Q: The target is a YdhR family protein from Nocardioides, and its sequence is: MHLRIVTFRTDLPAPAYEEHAMQVAPLFREWPGLDAKLWLADAGRGRFGGVYLFGSRADADASRETALFREMASNPHLAELEISEYDVLAGPTAVTAPHASPARPGGPHPLARIAGVT
The binder is a 94-residue minibinder, and its starting sequence is: SEEEEIVERIAREFREVLEEAESDEEVERRLLEIARRYAGRRLGRRSLLTLAFALFDSPRARRAAREVMRILSRRSGGLSVDELEERVESFRGV

Modelled complex:
């Protein structure tokens, strides 16, 4: 399991970004290997972003070769763009988030509880 | 501010058309009618960006979006319709 964190600043007002996020979020269901995306907002600082959960590092690496990723990475309108890549430590993660365990294929997605609280 | 309230109203009217209209022809007609009602307003860059995102993110609005934004940006300087559209397209992955 692999995690990517993307954050940036934009001059788009926060309500407009949030509406944009609602419009484009369904398209991310079509991303190969993307198991979940948490959409982030720190509206007071004009910072937004996403936490991307990939089923594997290979899926995450393949996503970097897409036009969408390259356009994001070179986008001059995403000020202070930060992109971080992490392997998920399966052992300790299973202690605090048991539904993320590899021994439960097809179980609830580890982030599904967070999404359901909205 | 008064400009923010106007922009929020325009964006809401756009959303209502995109949710309610039954054909692409109706979408185009109603979006252009909204644009003409507000054509005399001078809108700042942030306002134009807000409205551009409301239109260019929607496939149903795409045929009308450039002309709508041309009308709404007529009294404003600084951003072309091409720049507005490019800004929205650059955000499709974020």
């Amino acid at each position: 399991m692999h995690l990517r964190i993307v954050t940036f600043r934009t001059d788009l007002p926060a309500p407009a970004y949030e509406e944009h996020a609602m419009q484009v979020a369904p398209l991310f269901r079509e991303w190969p290997g993307l198991d979940a995306k948490l959409w982030l907002a720190d509206a007071g600082r004009g910072r937004f972003g996403g936490v991307y959960l990939f089923g594997s590092r290979a899926d995450a690496d393949a996503s970097r070769e897409t036009a969408l990723f390259r356009e994001m990475a070179s986008n001059p309108h995403l000020a202070e763009l930060e992109i971080s890549e992490y392997d998920v430590l399966a052992g300790p993660t299973a202690v605090t988030a048991p539904h993320a365990s590899p021994a439960r294929p097809g179980g609830p997605h580890p982030l599904a509880r967070i999404a359901g609280v909205t | 501010s008064e400009e923010e309230e106007i922009v929020e109203r325009i964006a809401r009217e756009f959303r209502e058309v995109l949710e309610e209209a039954e054909s692409d022809e109706e979408v185009e007609r109603r979006l252009l009618e909204i644009a003409r009602r507000y054509a005399g307003r001078r809108l700042g860059r942030r306002s134009l960006l807000t409205l551009a995102f409301a239109l260019f993110d929607s496939p149903r609005a795409r045929r009308a979006a450039r002309e709508v934004m041309r009308i709404l940006s007529r009294r404003s300087g600084g951003l072309s319709v091409d720049e507005l559209e490019e800004r929205v397209e650059s955000f499709r992955g974020v």
Every structure and every gain or loss discussed here is a model's computed estimate; none of it was measured at the bench.

Q: The first step makes three mutations together: F53Y, R87L and F91N. In the binder, F53 on helix 3 packs against the target's L12 and H20. On helix 5, R87 forms a salt bridge with D11 and both hydrogen-bonds to and packs on H77, while F91 lies against T10, Y17, H77 and L78 and its backbone hydrogen-bonds to H20. Does the trio undermine what the starting design already does well?

A: Yes, the prediction is that it undermines it badly, so the starting design remains the working design. The model gives no dependable placement for the new side chains. A likely reason is that leucine cannot keep R87's charge pairing and small, polar asparagine cannot replace F91's broad greasy surface, but the step can't divide the blame among the three.

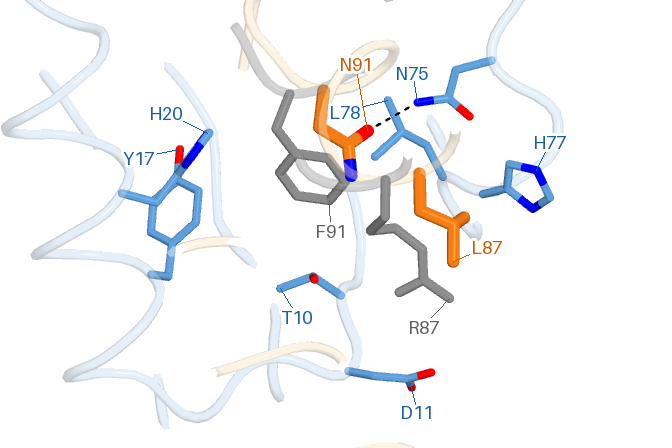
Close-up of F91N and R87L near target residues such as D11, Y17, H77 and L78, with the old side chains in gray, the new ones in orange and the target in blue. The close-ups each come from a single predicted structure, whose polar contacts are dashed; the text goes by what most predictions agree on, which may be fewer bonds.

Q: Next is D57E alone. D57, on helix 3 of the binder, hydrogen-bonds to the target's H20 and packs on H20 and Q23. Glutamate keeps the negative charge but is one carbon longer. What does that do to affinity for the target?

A: It lowers it, by the model's estimate, and D57 stays. No trustworthy position emerges for E57, so the contacts don't explain the loss. Charge is unchanged, which leaves the extra length as the likeliest culprit in this setting.

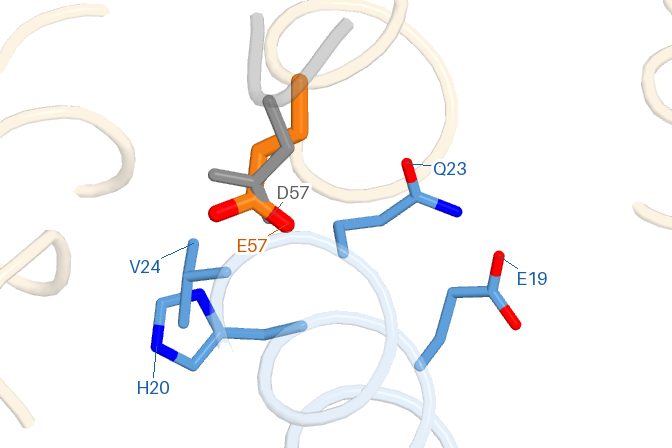
Close-up of D57E beside the target's E19, H20, Q23 and V24.

Q: Now F53Y by itself. It adds one hydroxyl to the ring that sits against the target's L12 and H20. Is the F53Y variant a poorer binder than the working design?

A: Yes, a much poorer one, as predicted, and F53 is kept. The new tyrosine has no reliable modelled pose. The ring itself is retained, so the added polar hydroxyl is the probable problem, perhaps because it suits poorly a spot partly lined by greasy L12.

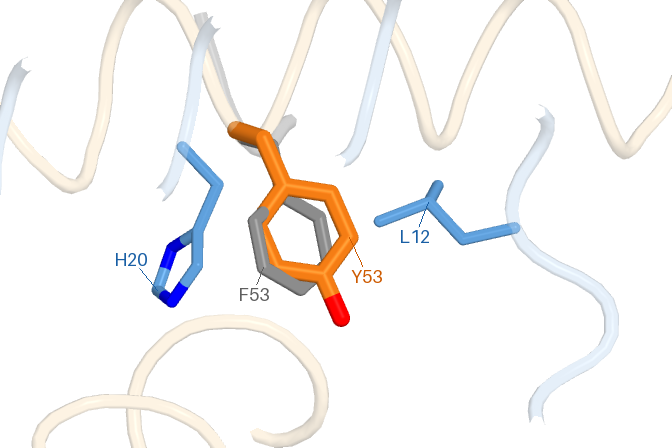
Close-up of F53Y beside the target's L12 and H20.

Q: R92K comes next. R92, on helix 5, packs on the target's L68 and forms a salt bridge with E71. Lysine is also positive. Does this mutation undermine what the working design does well?

A: No, it is predicted to keep pace, with no real difference either way, and the working design keeps R92. K92 still packs on L68, but the salt bridge to E71 is gone from the model. That suggests the charge pair contributes little here.

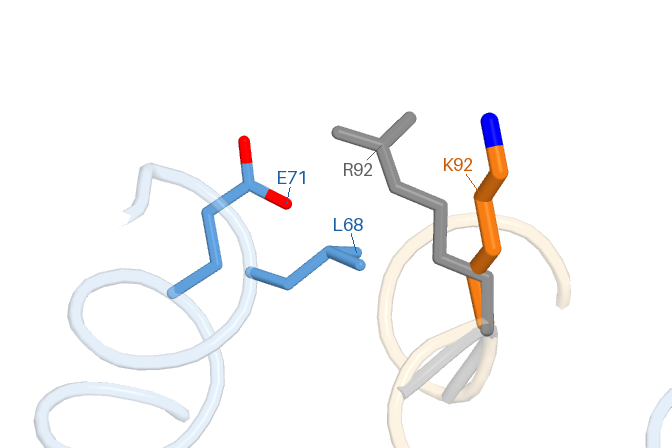
Close-up of R92K beside the target's L68 and E71.

Q: This step combines F53V, S90L and F91Q. F53 and F91 have the contacts already described. S90, on helix 5, hydrogen-bonds to the target's N75 through both its backbone and its side chain. What happens to affinity?

A: It drops sharply in the prediction, and none of the three is carried forward. The model can't settle where the new side chains go. Valine is smaller than phenylalanine, glutamine swaps a greasy ring for a polar chain, and leucine can't make serine's side-chain hydrogen bond. Any of these could hurt, and the combination doesn't show which matters most.

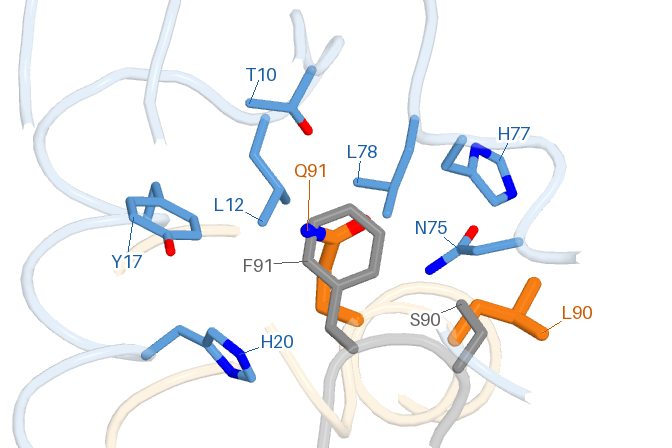
Close-up of F91Q and S90L near target residues including Y17, H20, N75 and L78.

Q: F91H is tested alone. Histidine keeps an aromatic ring, but a smaller and more polar one, where F91 packs on the target's T10, Y17, H77 and L78. Is the variant a poorer binder than the working design?

A: Yes, far poorer by prediction, so F91 stays. H91 has no well-defined modelled position. Being aromatic is evidently not enough; the likely loss is greasy surface against neighbors such as L78.

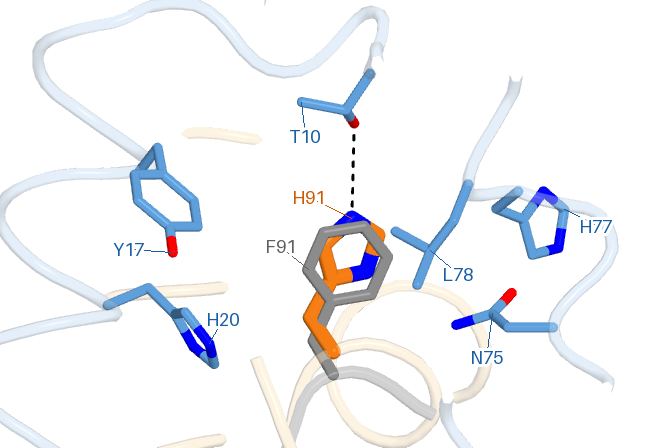
Close-up of F91H near the target's T10, Y17, H20, N75, H77 and L78.

Q: R87Y replaces a charged side chain with an aromatic one. R87 has its salt bridge to the target's D11, plus a hydrogen bond to and packing on H77. Does the mutation undermine the working design?

A: No, the prediction is that it builds on it, and R87Y is carried forward. Y87 still packs on H77 and now hydrogen-bonds to T10, though the salt bridge to D11 is lost. Nearby, F91 now packs on H20 instead of H77. Tyrosine probably suits the spot because its flat ring can lie against H77 while its hydroxyl serves a polar neighbor.

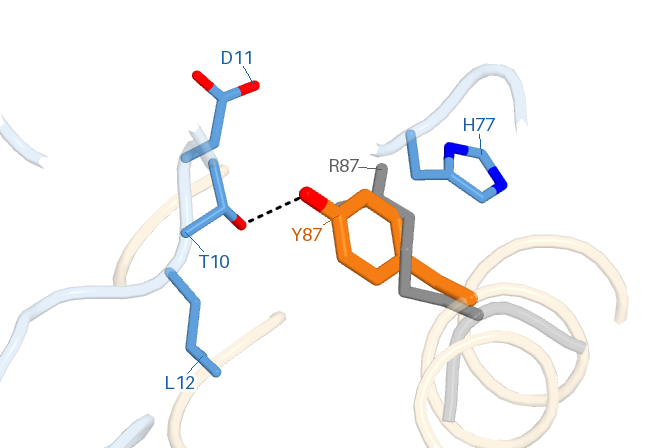
Close-up of R87Y beside the target's T10, D11, L12 and H77.

Q: With Y87 in place, the next step joins R15E, Y87H and S90R. R15, on helix 1, only grazes the target's E19. Y87 hydrogen-bonds to T10 and packs on H77, and S90 holds N75. What does the trio do to affinity?

A: It lowers it steeply, according to the model, and the working design is unchanged. None of the replacements is placed with confidence. R15E would set a negative charge near the target's negative E19, and S90R puts a bulky charged chain where a small one fits, so either could contribute. The step can't separate them from Y87H.

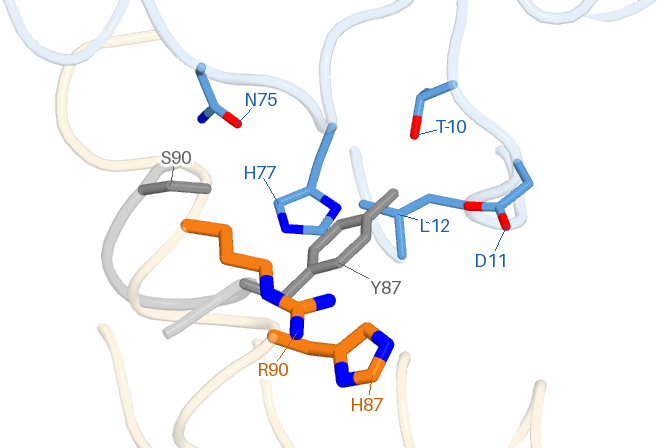
Close-up of S90R and Y87H near the target's T10, D11, L12, N75 and H77.

Q: R46Q removes a positive charge. R46, on helix 3, uses its side chain to hydrogen-bond to the backbone of the target's D11, and it packs on P13. Is the variant a poorer binder?

A: No, it is expected to be an equivalent one, and R46 is retained. Q46 shows the same hydrogen bond and the same packing on P13. The likely lesson is that this position needs a polar side chain able to reach D11's backbone, more than it needs a full charge.

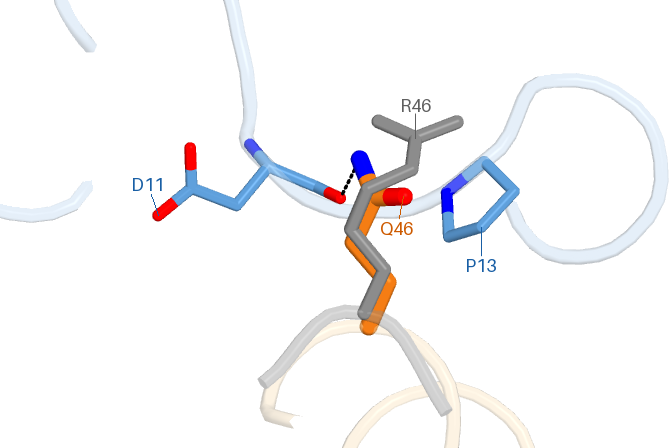
Close-up of R46Q beside the target's D11 and P13.

Q: Back to position 91 with F91M. In the working design F91 packs on the target's T10, Y17, H20 and L78, and its backbone hydrogen-bonds to H20. Methionine is greasy and long but has no ring. Does it undermine the design?

A: No, it is predicted to hold level, and the working design keeps F91. M91 still packs on Y17 and L78 and keeps the backbone bond to H20, while packing on T10 and H20 disappears. Y87 also gains a hydrogen bond to D11's backbone. A long, greasy chain probably covers enough of the same surface to compensate for the missing ring.

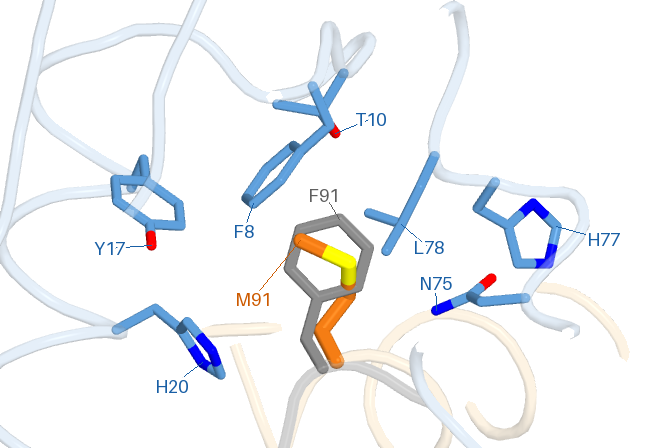
Close-up of F91M near target residues including Y17, H20, H77 and L78.

Q: F91L is a similar idea with a shorter chain. The contacts at stake are the same. What does it do to affinity?

A: It lowers it in the prediction, and F91 stays. L91 keeps the backbone bond to H20 but packs only on L78, losing T10, Y17 and H20. Y87 again picks up D11's backbone, which doesn't make up the difference. Leucine is greasy enough, so its shorter reach is the likely weakness.

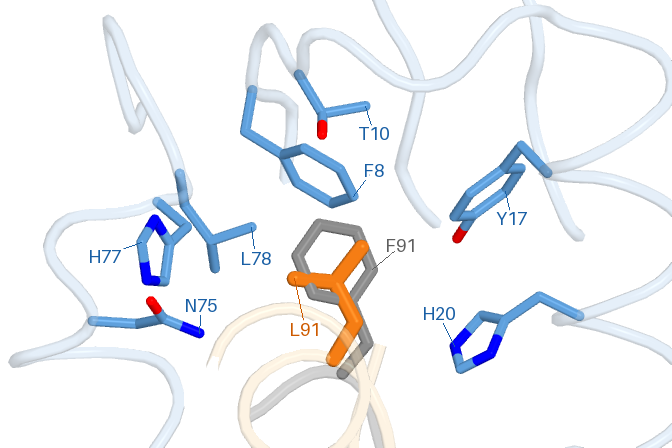
Close-up of F91L near target residues including Y17, H20, H77 and L78.

Q: Now F91L returns alongside L49G and R92Y. L49, on helix 3, packs on the target's D11, and R92 packs on L68 and pairs with E71. Is this variant a poorer binder than the working design?

A: Yes, much poorer as modelled, and nothing is carried forward. The new residues have no clear placement. F91L is already predicted to cost something alone, and L49G strips away a side chain and may loosen the helix. How much L49G and R92Y each add is unresolved.

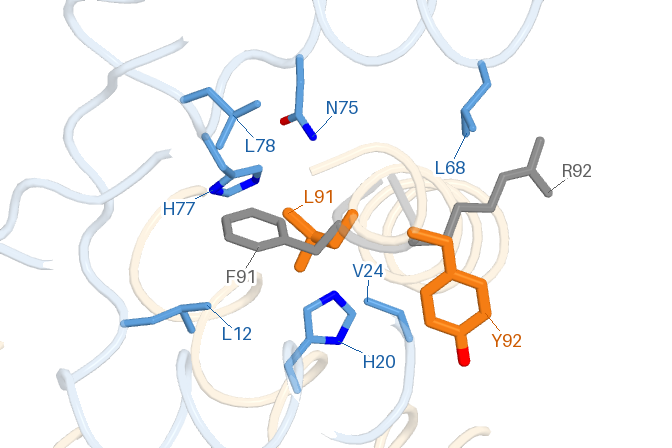
Close-up of F91L and R92Y near target residues including H20, L68, H77 and L78.

Q: F91A cuts the side chain at 91 to a single carbon, in place of a ring that touches T10, Y17, H20 and L78. Does that undermine the working design?

A: Yes, severely, the model predicts, and F91 is kept. A91 has no settled pose. Alanine is probably too small to fill the space between those residues, which fits the milder loss with leucine and the parity with methionine.

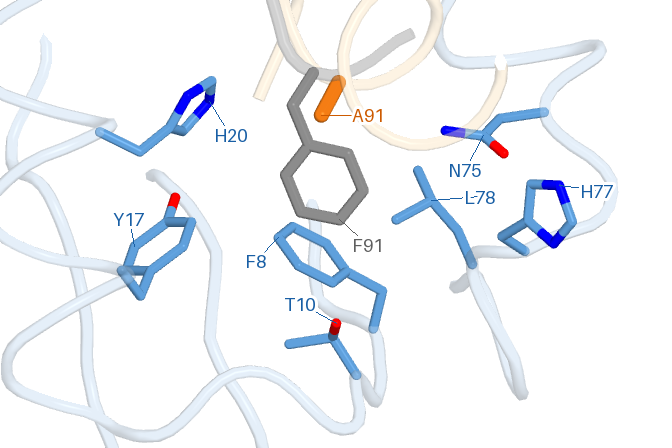
Close-up of F91A near target residues including Y17, H20, H77 and L78.

Q: The next trio is G40E, F53H and G77R. G40 and G77 are in binder loops with no steady contact to the target, while F53 packs on L12 and H20. What happens to affinity?

A: It falls a long way in the prediction, and all three are dropped. No dependable pose is available. F53H, which trades a greasy ring for a more polar one, is the only change at a contact residue and so a natural suspect, but the loop mutations can't be cleared by this step.

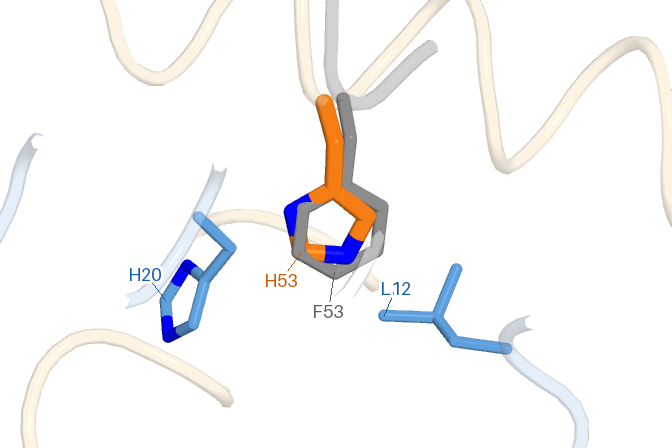
Close-up of F53H beside the target's L12 and H20.

Q: D57E gets a second test, this time with Y87 present. D57 hydrogen-bonds to the target's H20 and packs on Q23. Is the variant a poorer binder than the working design?

A: No, it is predicted to be a better one, and D57E is carried forward. E57 keeps the hydrogen bond to H20 and packs on H20 rather than Q23, and Y87 gains a hydrogen bond to D11's backbone. The same mutation is predicted to hurt when R87 is present, so its value seems to depend on its surroundings. The contacts don't fully show why.

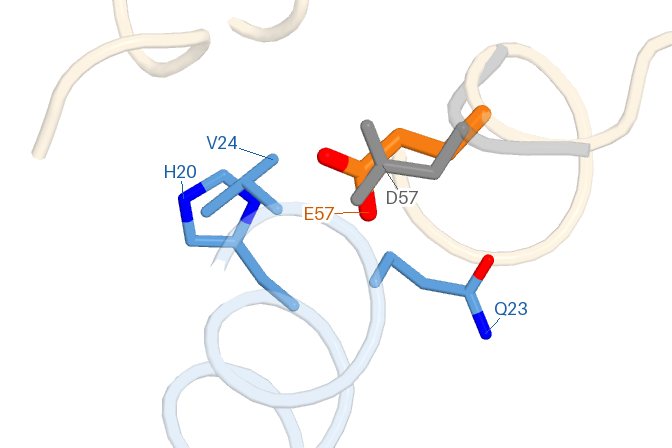
Close-up of D57E beside the target's H20, Q23 and V24.

Q: E86K reverses a charge on helix 5, where E86 hydrogen-bonds to the target's H77. Does it undermine the working design?

A: Yes, by prediction it does, and E86 stays. K86 makes no lasting contact with the target. The lost hydrogen bond to H77 is the plainest explanation.

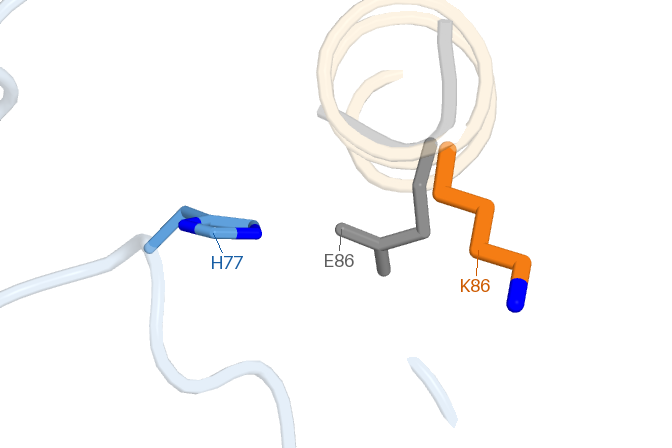
Close-up of E86K beside the target's H77.

Q: This step combines A61N, S73L and G77R. A61 and G77 are in loops and S73 is on helix 4; none has a steady contact with the target. What does the set do to affinity?

A: It raises it, the model predicts, and all three are carried forward. The new residues don't touch the target either. Instead, R15 now packs on E19, L49 on L12, and E57 on Q23 as well as H20. The mutations may act indirectly, through the binder's own shape, but that is a guess, and no single one can be credited.

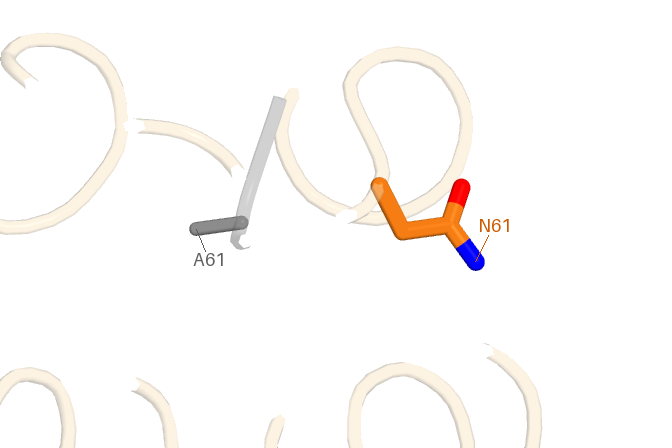
Close-up of A61N, with the old binder laid onto the new pose and no target residue close enough to be drawn.

Q: Which design comes out on top, and what is its sequence?

A: The one from that last step, carrying R87Y, D57E, A61N, S73L and G77R. It is predicted to be far better than the starting design. Its sequence is: SEEEEIVERIAREFREVLEEAESDEEVERRLLEIARRYAGRRLGRRSLLTLAFALFESPRNRRAAREVMRILLRRSRGLSVDELEEYVESFRGV

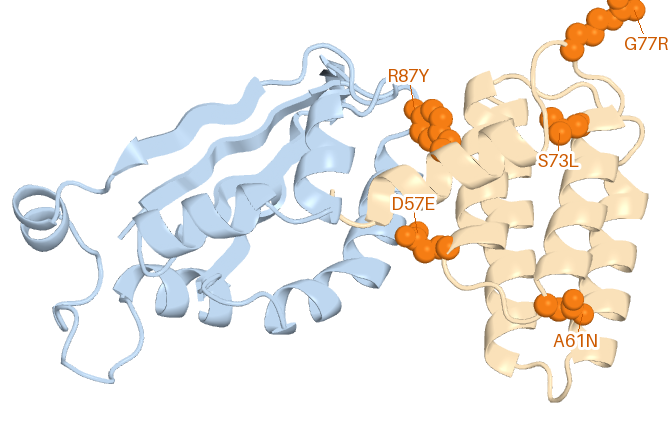
The whole final complex, with the target in pale blue, the binder in pale orange and the side chains that differ from the start as orange spheres.

Q: So what does this target want from a binder?

A: The predictions favor a greasy core with polar contacts around it. Position 91 matters most clearly: it wants a large, greasy side chain, with phenylalanine or methionine about equal, leucine weaker, and alanine or histidine much worse. Position 53 wants phenylalanine; even tyrosine is costly, and valine and histidine appear only in failing combinations.

Around that core, tyrosine at 87 suits H77 and T10, and glutamate at 57 suits H20 once Y87 is there. E86 is worth keeping for H77. Position 46 needs a polar chain that reaches D11's backbone, and arginine or glutamine will do. Position 92 accepts arginine or lysine. S90 holds N75 and L49 packs on D11 and L12, so both look worth keeping, though they are altered only in combinations.

What to avoid is shrinking or adding polarity to the greasy contacts at 53 and 91, or reversing the charge at 86. Two cautions remain: a mutation's value can change with its neighbors, as D57E shows, and changes away from the interface can matter for reasons the contacts don't reveal.